# Antibody Fv design against a Cellvibrio thioesterase domain-containing protein

The site on this Cellvibrio thioesterase domain-containing protein is mostly β-strand, with glutamates, small polar residues and aromatic side chains lying close together. An antibody has to cover the nonpolar surface without stranding the charges and hydroxyls beside it. All structures and binding effects described here are inferred by computation, and none has been observed experimentally.

Target sequence: MNHSFDSVNNILTHHPLKALFNTHIRDYDSGRVVLELKTLDQFADIRRLRGTFGCIVDCLACIAGRDSIGDCSVSEYEINFHSSSFSHELVASASIEYSNTQCATYSCSIYAKEDSQNRLIAESQGTLFKN

Starting Fv: VH: EVQLVQSGAEVKKPGASVKVSCEASGYSLKFKPINWVRQATGQGPEWMGWMLPAVGKSGYAQKFQGRVTLTGDTSISTAYMELSSLRSEDTAVYYCARFVINREVGLTKAFGLWGRGTLVTVSS VL: DIVMTQSPSILSASVGDRVTITCRASQTNSNRLAWYQQKPAEAPKLLIYKASNLESGVPSRFSGSGSGTEFTLTISSLQPDDFGIYYCQQSTDDPTNFGQGTKVEIK

Computed backbone of the complex, before any changes:
């Protein structure tokens, strides 16, 4: 059994992101996390707001960074969008590229789930600072 | 093609300074730490420090603290290493390098992409 | 700092030989151990990272193993293109000490 899944699931259960998405952890290891997300039906309009992808990035980046720098916040980042059409179902992944005890860098990708191959809709890079 | 392109060889006298450039091509330098590693003839590589352009943070190996300054200019995708108060033992090839990224294994701290190196010769 | 000691310093071998290079750390570390090959007048080339992960494009005859303070690089069947100097590299919280190198010569 992977004990890290239980810890990440507890974080997700209490995370503000669940107000917008149903979330399910697909994979977690030191410095990386993959989530599946579904937009909640009562917030169908919100999925058109590109800002909601920032919420996804914030959540994944901080989960990915916690083994390295603990409780942390996104400092500076960018998001690049590659598609104008979105899906109710998303897969997002984040990886730590570098860290020391006080800061880290990450990359994050968000895909729309599709039948044969997931379609990249957004990419993000940024920095994390220890709280 | 992703690559790191370094400035040309330098010949310096003791006491001078040298500034080596490293231009990133084919990727965004902004959120990727750049590392500097030097190697004297017949010696192993020696890490000097890292610099993260987005936030202007750097960290230095203790041996070089006070003599090395690592900077970057994201508008031209270029990182710089400046070494001051040069001595003959600073004669070496200076490399810039970037960490390998593998989402399946996470943090690696291994250098997957290297510049070709810049020879700095310090002689009287 | 963690001192990395490689052995042997020089290794003479024939094409087809199985060769093993060892790297010993002065203190127990994480599994962030990498192996590099360097040919004359070239930058180091990454072969293995995190002790056993093969870098993309590196032939499968290269493998890495070990943990704690003792790590090995193995070339299962030495090829003419494999001569050169090999370095191990270990990173801690902030990087990174290299071994002094192992020269692999064709006998």
């Amino acid at each position: 059994m992977n004990h890290s899944f239980d810890s990440v699931n507890n974080i997700l259960t209490h995370h503000p992101l669940k107000a917008l998405f149903n979330t399910h952890i697909r994979d977690y290891d030191s410095g990386r996390v993959v989530l599946e997300l579904k937009t909640l039906d009562q917030f169908a309009d919100i999925r058109r707001l590109r800002g909601t992808f920032g919420c996804i990035v914030d959540c994944l980046a901080c989960i990915a960074g916690r083994d390295s720098i603990g409780d942390c916040s996104v400092s500076e980042y960018e998001i690049n969008f590659h598609s104008s059409s979105f899906s109710h179902e998303l897969v997002a992944s984040a990886s730590i590229e570098y860290s020391n005890t006080q800061c880290a860098t990450y990359s994050c990708s968000i895909y729309a789930k599709e039948d044969s191959q997931n379609r990249l809709i957004a990419e993000s890079q940024g920095t994390l600072f220890k709280n | 093609e992703v690559q790191l392109v370094q400035s040309g060889a330098e010949v310096k006298k003791p006491g001078a300074s040298v500034k080596v450039s490293c231009e990133a091509s084919g990727y965004s330098l902004k959120f990727k730490p750049i590392n500097w590693v030097r190697q004297a003839t017949g010696q192993g590589p020696e890490w000097m420090g890292w610099m993260l352009p987005a936030v202007g943070k750097s960290g230095y190996a203790q041996k070089f603290q006070g003599r090395v300054t690592l900077t970057g200019d994201t508008s031209i995708s270029t990182a710089y290493m400046e070494l001051s108060s040069l001595r003959s033992e600073d004669t070496a090839v200076y490399y810039c390098a970037r960490f390998v990224i593998n989402r399946e294994v996470g943090l690696t701290k291994a250098f997957g992409l290297w510049g070709r190196g810049t020879l700095v010769t310090v002689s009287s | 700092d963690i001192v990395m000691t490689q052995s042997p310093s020089i290794l003479s071998a024939s094409v087809g030989d199985r060769v093993t290079i060892t790297c010993r750390a002065s203190q127990t570390n994480s599994n962030r151990l990498a192996w590099y090959q360097q040919k004359p007048a070239e930058a180091p080339k990454l072969l293995i990272y995190k002790a056993s992960n093969l870098e993309s494009g590196v032939p499968s005859r290269f493998s890495g193993s070990g943990s704690g303070t003792e790590f090995t690089l193995t070339i299962s069947s030495l090829q003419p293109d494999d001569f050169g100097i090999y370095y191990c590299q270990q990173s801690t919280d902030d990087p990174t000490n290299f071994g002094q190198g192992t020269k692999v010569e064709i006998k």

Antibody residues carry the prefix H: (heavy) or L: (light), and target residues have none. Numbering is sequential along each chain. Each mutant is built from, and compared with, the best design so far, called the parent.

Mutant 1. The variant with F to L at position H:31 and V to A at position H:55 shows a large predicted loss in affinity. In the parent, H:F31 of CDR-H1 lies across E76, Y77, E78, Q125 and G126, while H:V55 of CDR-H2 rests on F129. Both edits shrink a nonpolar side chain, which plausibly leaves the strands less well covered. The mutant cannot be placed reliably on the target, and the cost cannot be divided between the edits.

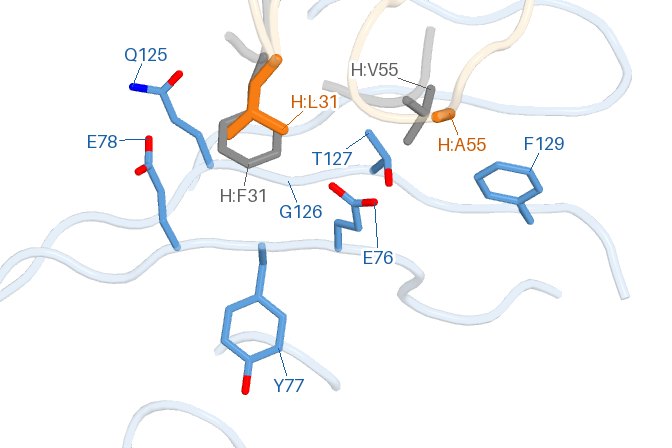
F to L at H:31 and V to A at H:55 near E76, Y77, E78, Q125 and F129, with old side chains gray, new ones orange and target residues blue. Here and below, any dashes link polar atoms that lie close in one sampled model; the discussion ignores those that don't recur across predictions.

Mutant 2. When L to H at position H:52 and L to E at position H:107 are introduced, the modelled complex is weaker. H:L52 in CDR-H2 normally contacts T105 and T127, and H:L107 in CDR-H3 leans on Y98. The edits put polar groups at both packing sites, and the glutamate may also be repelled by nearby E97. With no dependable model of the new interface, either edit could be responsible.

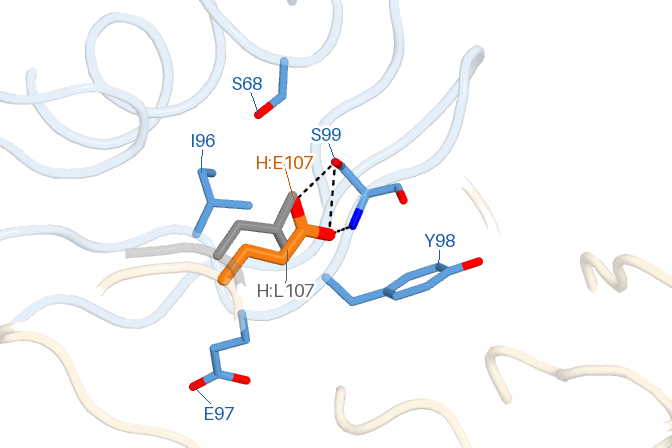
L to E at H:107, with I96, E97, Y98 and S99.

Mutant 3. R to E at position H:103 plus G to E at position H:106, versus the parent: predicted to be much weaker. The parent's H:R103 packs against S95 and hydrogen bonds to S109, while H:G106 only grazes G31, R32 and I96. The mutant's binding geometry is uncertain. Removing a positive charge and adding two negative ones probably makes CDR-H3 a poor match for the strand bearing E97, though losing the glycine could matter too.

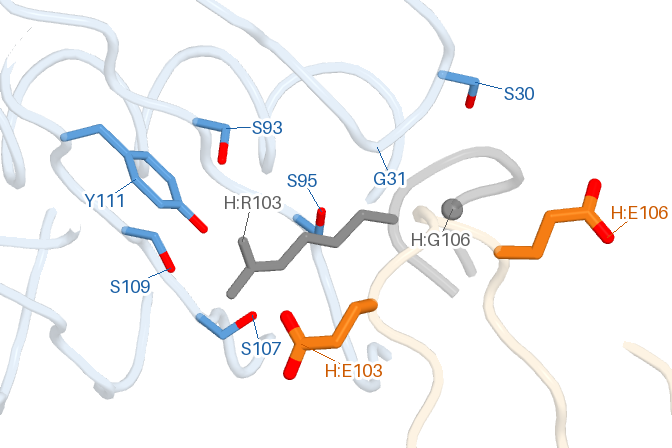
R to E at H:103 and G to E at H:106, with G31, S95, S107 and S109.

Mutant 4. G to Y at position H:106 is probably looser in binding than the parent, according to the prediction. The glycine makes only glancing contact, and the tyrosine version yields no trustworthy pose. Both mutants that add a side chain here fare poorly, so the loop may need glycine's small size or backbone freedom.

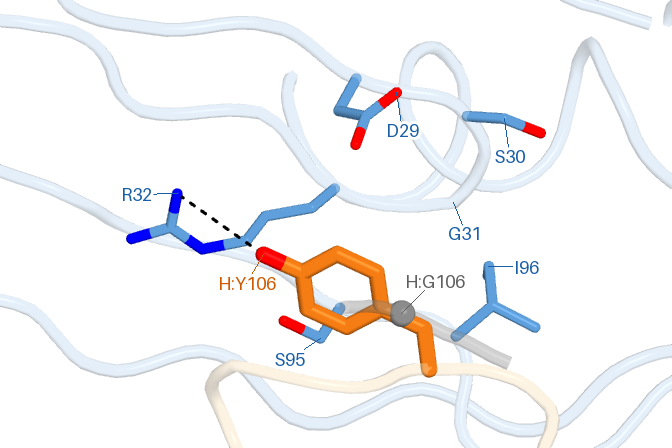
G to Y at H:106, with G31, R32, S95 and I96.

Mutant 5. For binding to the target, V to N at position H:105 is predicted to be strongly detrimental. H:V105 merely brushes R32, and the mutant has no well-defined placement, so contacts do not explain an effect this large. The valine may help shape CDR-H3.

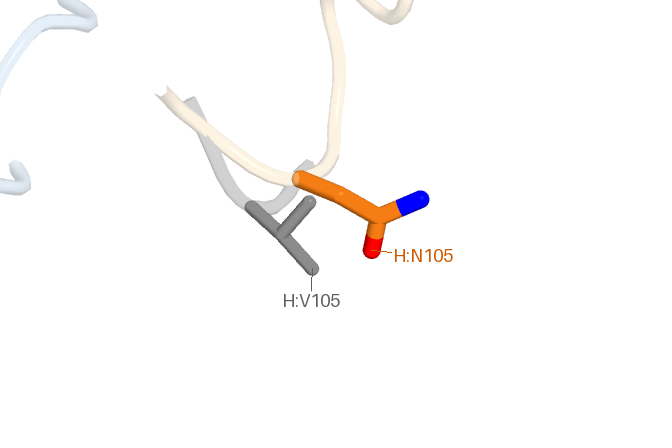
V to N at H:105, with no target residue close enough to be drawn.

Mutant 6. The variant with P to V at position H:33 is expected to bind more strongly, and it becomes the parent. This CDR-H1 proline touches Y98 and T105, whereas valine keeps only Y98. Elsewhere, H:R103 gains a salt bridge to E97, H:K32 stops packing against E97, and H:W50 gives up its hydrogen bond and packing with Y98. Replacing the rigid proline may let the loops settle into a better charge pairing, since valine's own contacts do not account for the gain.

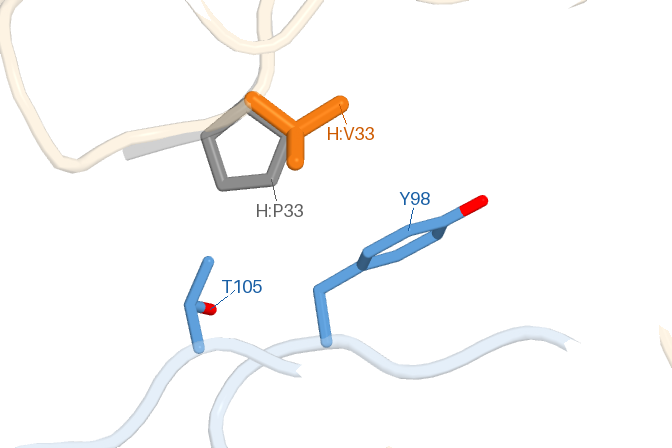
P to V at H:33, with Y98 and T105.

Mutant 7. The variant with L to I at position H:107 shows a computed gain in affinity and is carried forward. Isoleucine retains leucine's contact with Y98 and also reaches I96. The two side chains have the same size and nonpolar character, so the benefit probably comes from shape, with the branch nearer the backbone fitting this strand better.

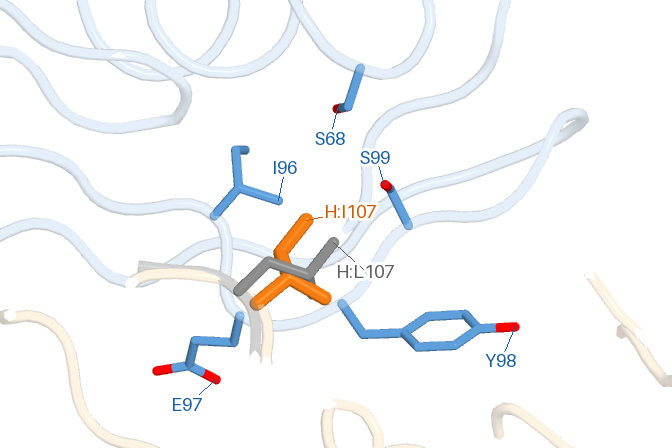
L to I at H:107, with I96, E97, Y98 and S99.

Mutant 8. When S to K at position H:28 and F to I at position H:99 are introduced, the predicted binding is about the same, and neither edit is kept. The CDR-H1 serine has no stable target contact, but lysine packs against E78 and forms a salt bridge with it. In CDR-H3, isoleucine contacts Y98 as phenylalanine does. H:I107 loses Y98, however, while H:W50 picks up N100. The salt bridge may offset poorer packing, or both edits may simply matter little.

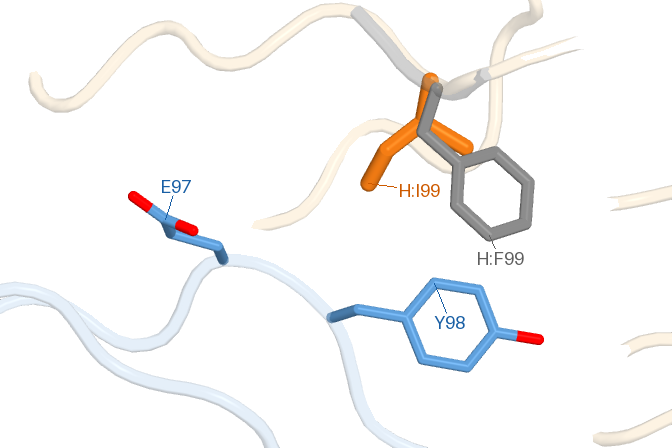
F to I at H:99, with E97 and Y98.

Mutant 9. F to L at position H:99, versus the parent: computed to be weaker. Leucine still touches Y98 and H:W50 regains that ring, but H:I107 again loses it. The same contact disappears with both aliphatic replacements, which suggests that the aromatic H:F99 helps organize the packing around Y98.

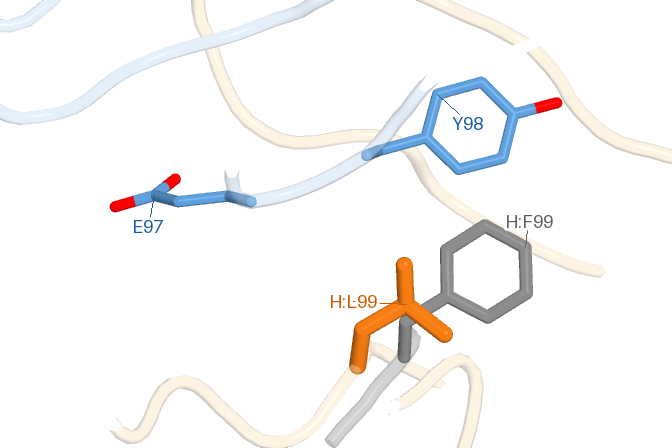
F to L at H:99, with E97 and Y98.

Mutant 10. V to I at position H:55 with P to S at position L:95 is probably tighter in the model, and both edits pass into the parent. H:V55, which by this stage sits on T127, becomes an isoleucine spanning E76, C103 and T127. Neither residue at L:95 in CDR-L3 holds a steady target contact, but the adjacent L:D94 gains hydrogen bonds to T101, including its backbone. H:W50 also gains N100. Fuller packing by isoleucine and a more pliable light-chain loop are both plausible causes, and this mutant cannot separate them.

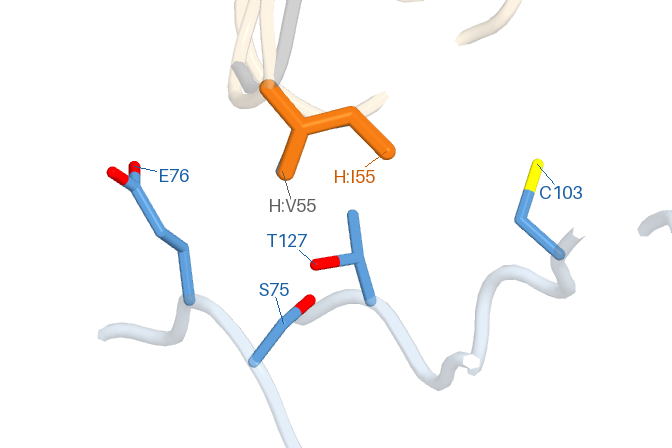
V to I at H:55, with S75, E76, C103 and T127.

Mutant 11. For binding to the target, V to F at position H:33 with S to G at position L:91 is predicted to be detrimental. Phenylalanine extends valine's Y98 contact to C103 and T105, yet H:K109 loses its hydrogen bond to the S99 backbone. Position L:91 has no lasting target contact before or after. The bulky ring may push neighboring loops out of register, although the glycine could also unsettle CDR-L3.

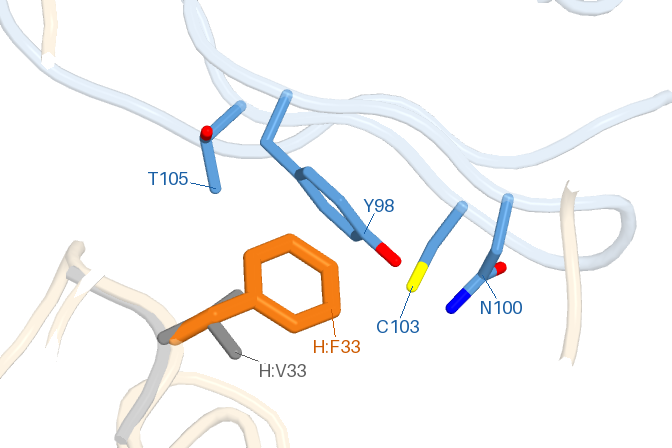
V to F at H:33, with Y98, N100, C103 and T105.

Mutant 12. The variant with D to F at position L:93 is expected to bind more weakly than the parent. The aspartate in CDR-L3 lies against N100 and T101, while phenylalanine touches only T101. This polar target loop seems better matched by a short polar side chain than by a large hydrophobic ring.

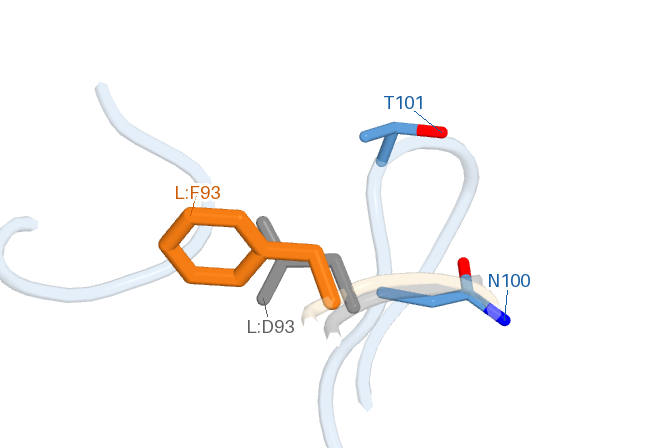
D to F at L:93, with N100 and T101.

Mutant 13. The variant with I to K at position H:101 shows a predicted loss in affinity. Isoleucine in CDR-H3 packs against E97, but lysine hardly reaches it, and the salt bridge from H:R103 to E97 disappears. Lysine might look like a natural partner for glutamate, but E97 is already paired in the parent. Another positive charge probably disturbs that arrangement while sacrificing nonpolar packing.

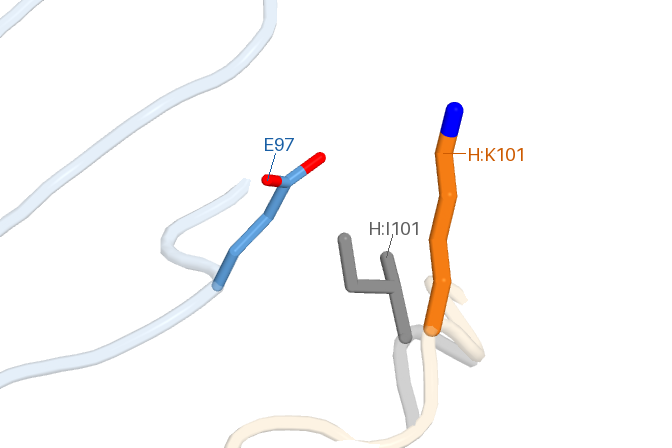
I to K at H:101, with E97.

Mutant 14. When V to L at position H:33 is introduced, the computed complex is weaker. Leucine touches Y98 just as valine does, and the losses appear in CDR-H2, where H:W50 leaves N100 and H:I55 leaves E76 and C103. The longer side chain seems to displace its neighbors without adding a useful contact of its own.

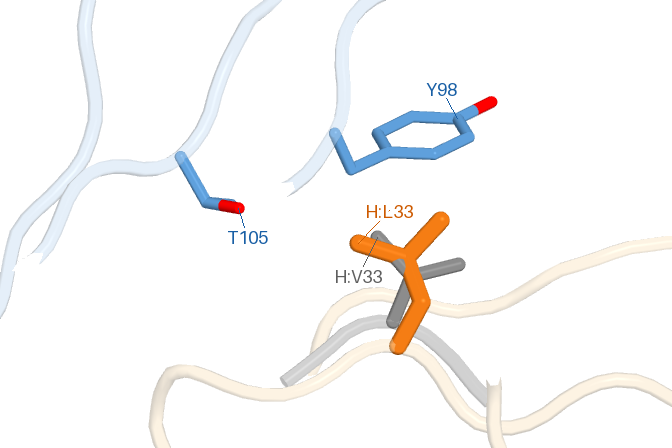
V to L at H:33, with Y98 and T105.

Mutant 15. L to M at position H:52, versus the parent: modelled as weaker. Methionine keeps leucine's contacts with T105 and T127 and adds Y98 and C103, but H:F31 loses T127 and H:I55 loses C103. The longer, flexible chain may be competing for surface that its neighbors already cover well.

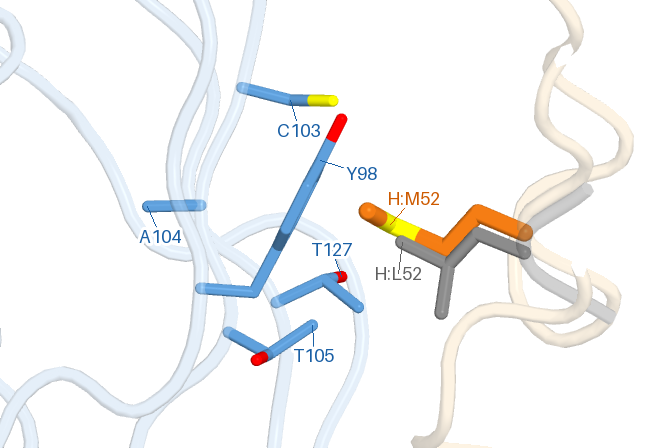
L to M at H:52, with Y98, C103, T105 and T127.

Mutant 16. V to M at position H:33 is probably looser than the parent in the prediction. Methionine preserves the Y98 contact, but H:F31 comes away from T127. Phenylalanine, leucine and methionine here each accompany a loss elsewhere in the interface, which suggests room for only a compact side chain.

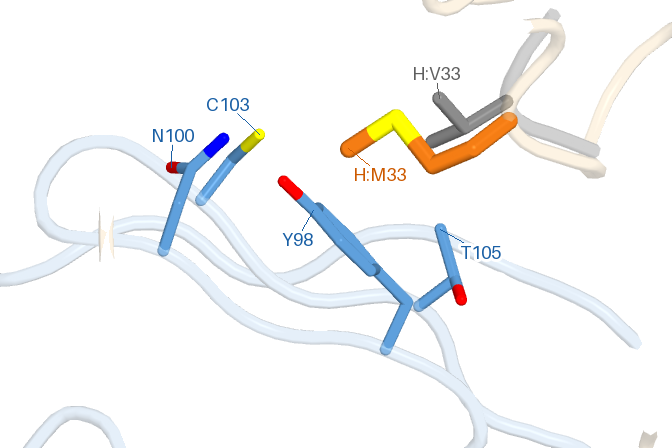
V to M at H:33, with Y98, N100, C103 and T105.

The best design overall is mutant 10, which carries P to V at H:33, V to I at H:55, L to I at H:107 and P to S at L:95. It is predicted to bind far better than the starting Fv, and its interface is modelled with confidence.

Final Fv: VH: EVQLVQSGAEVKKPGASVKVSCEASGYSLKFKVINWVRQATGQGPEWMGWMLPAIGKSGYAQKFQGRVTLTGDTSISTAYMELSSLRSEDTAVYYCARFVINREVGITKAFGLWGRGTLVTVSS VL: DIVMTQSPSILSASVGDRVTITCRASQTNSNRLAWYQQKPAEAPKLLIYKASNLESGVPSRFSGSGSGTEFTLTISSLQPDDFGIYYCQQSTDDSTNFGQGTKVEIK

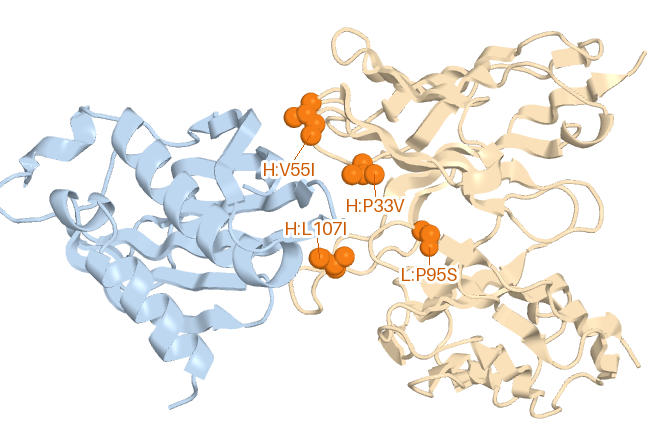
The whole final complex, with the target pale blue, the binder pale orange and side chains that differ from the start as orange spheres.

On this target, the predictions favor closely fitted nonpolar side chains over the strands. Y98 is surrounded by a compact valine at H:33, an aromatic phenylalanine at H:99 and an isoleucine at H:107 that also covers I96 and S99. H:F31 spans E76 to E78 and Q125 to T127, H:L52 covers T105 and T127, and H:I55 reaches E76, C103 and T127, with H:W50 alongside on N100 and C103. The evidence for the choices at H:31 and H:55 comes only from paired edits.

For the polar groups, the models favor positive H:K32 and H:R103 paired with E97, with nonpolar H:I101 packed beside them. H:K109 hydrogen bonds to the S99 backbone, and the short aspartates L:D93 and L:D94 meet the loop at N100 and T101.

The predictions argue against side chains larger than valine at H:33, methionine at H:52, leucine at H:99, lysine at H:101 and an aromatic ring at L:93. Added acids in CDR-H3 also look unfavorable, although they appear only in paired edits. H:V105 and H:G106 are best retained despite their slight contact with the target. A new contact is most promising when it leaves the neighboring packing and polar pairings intact.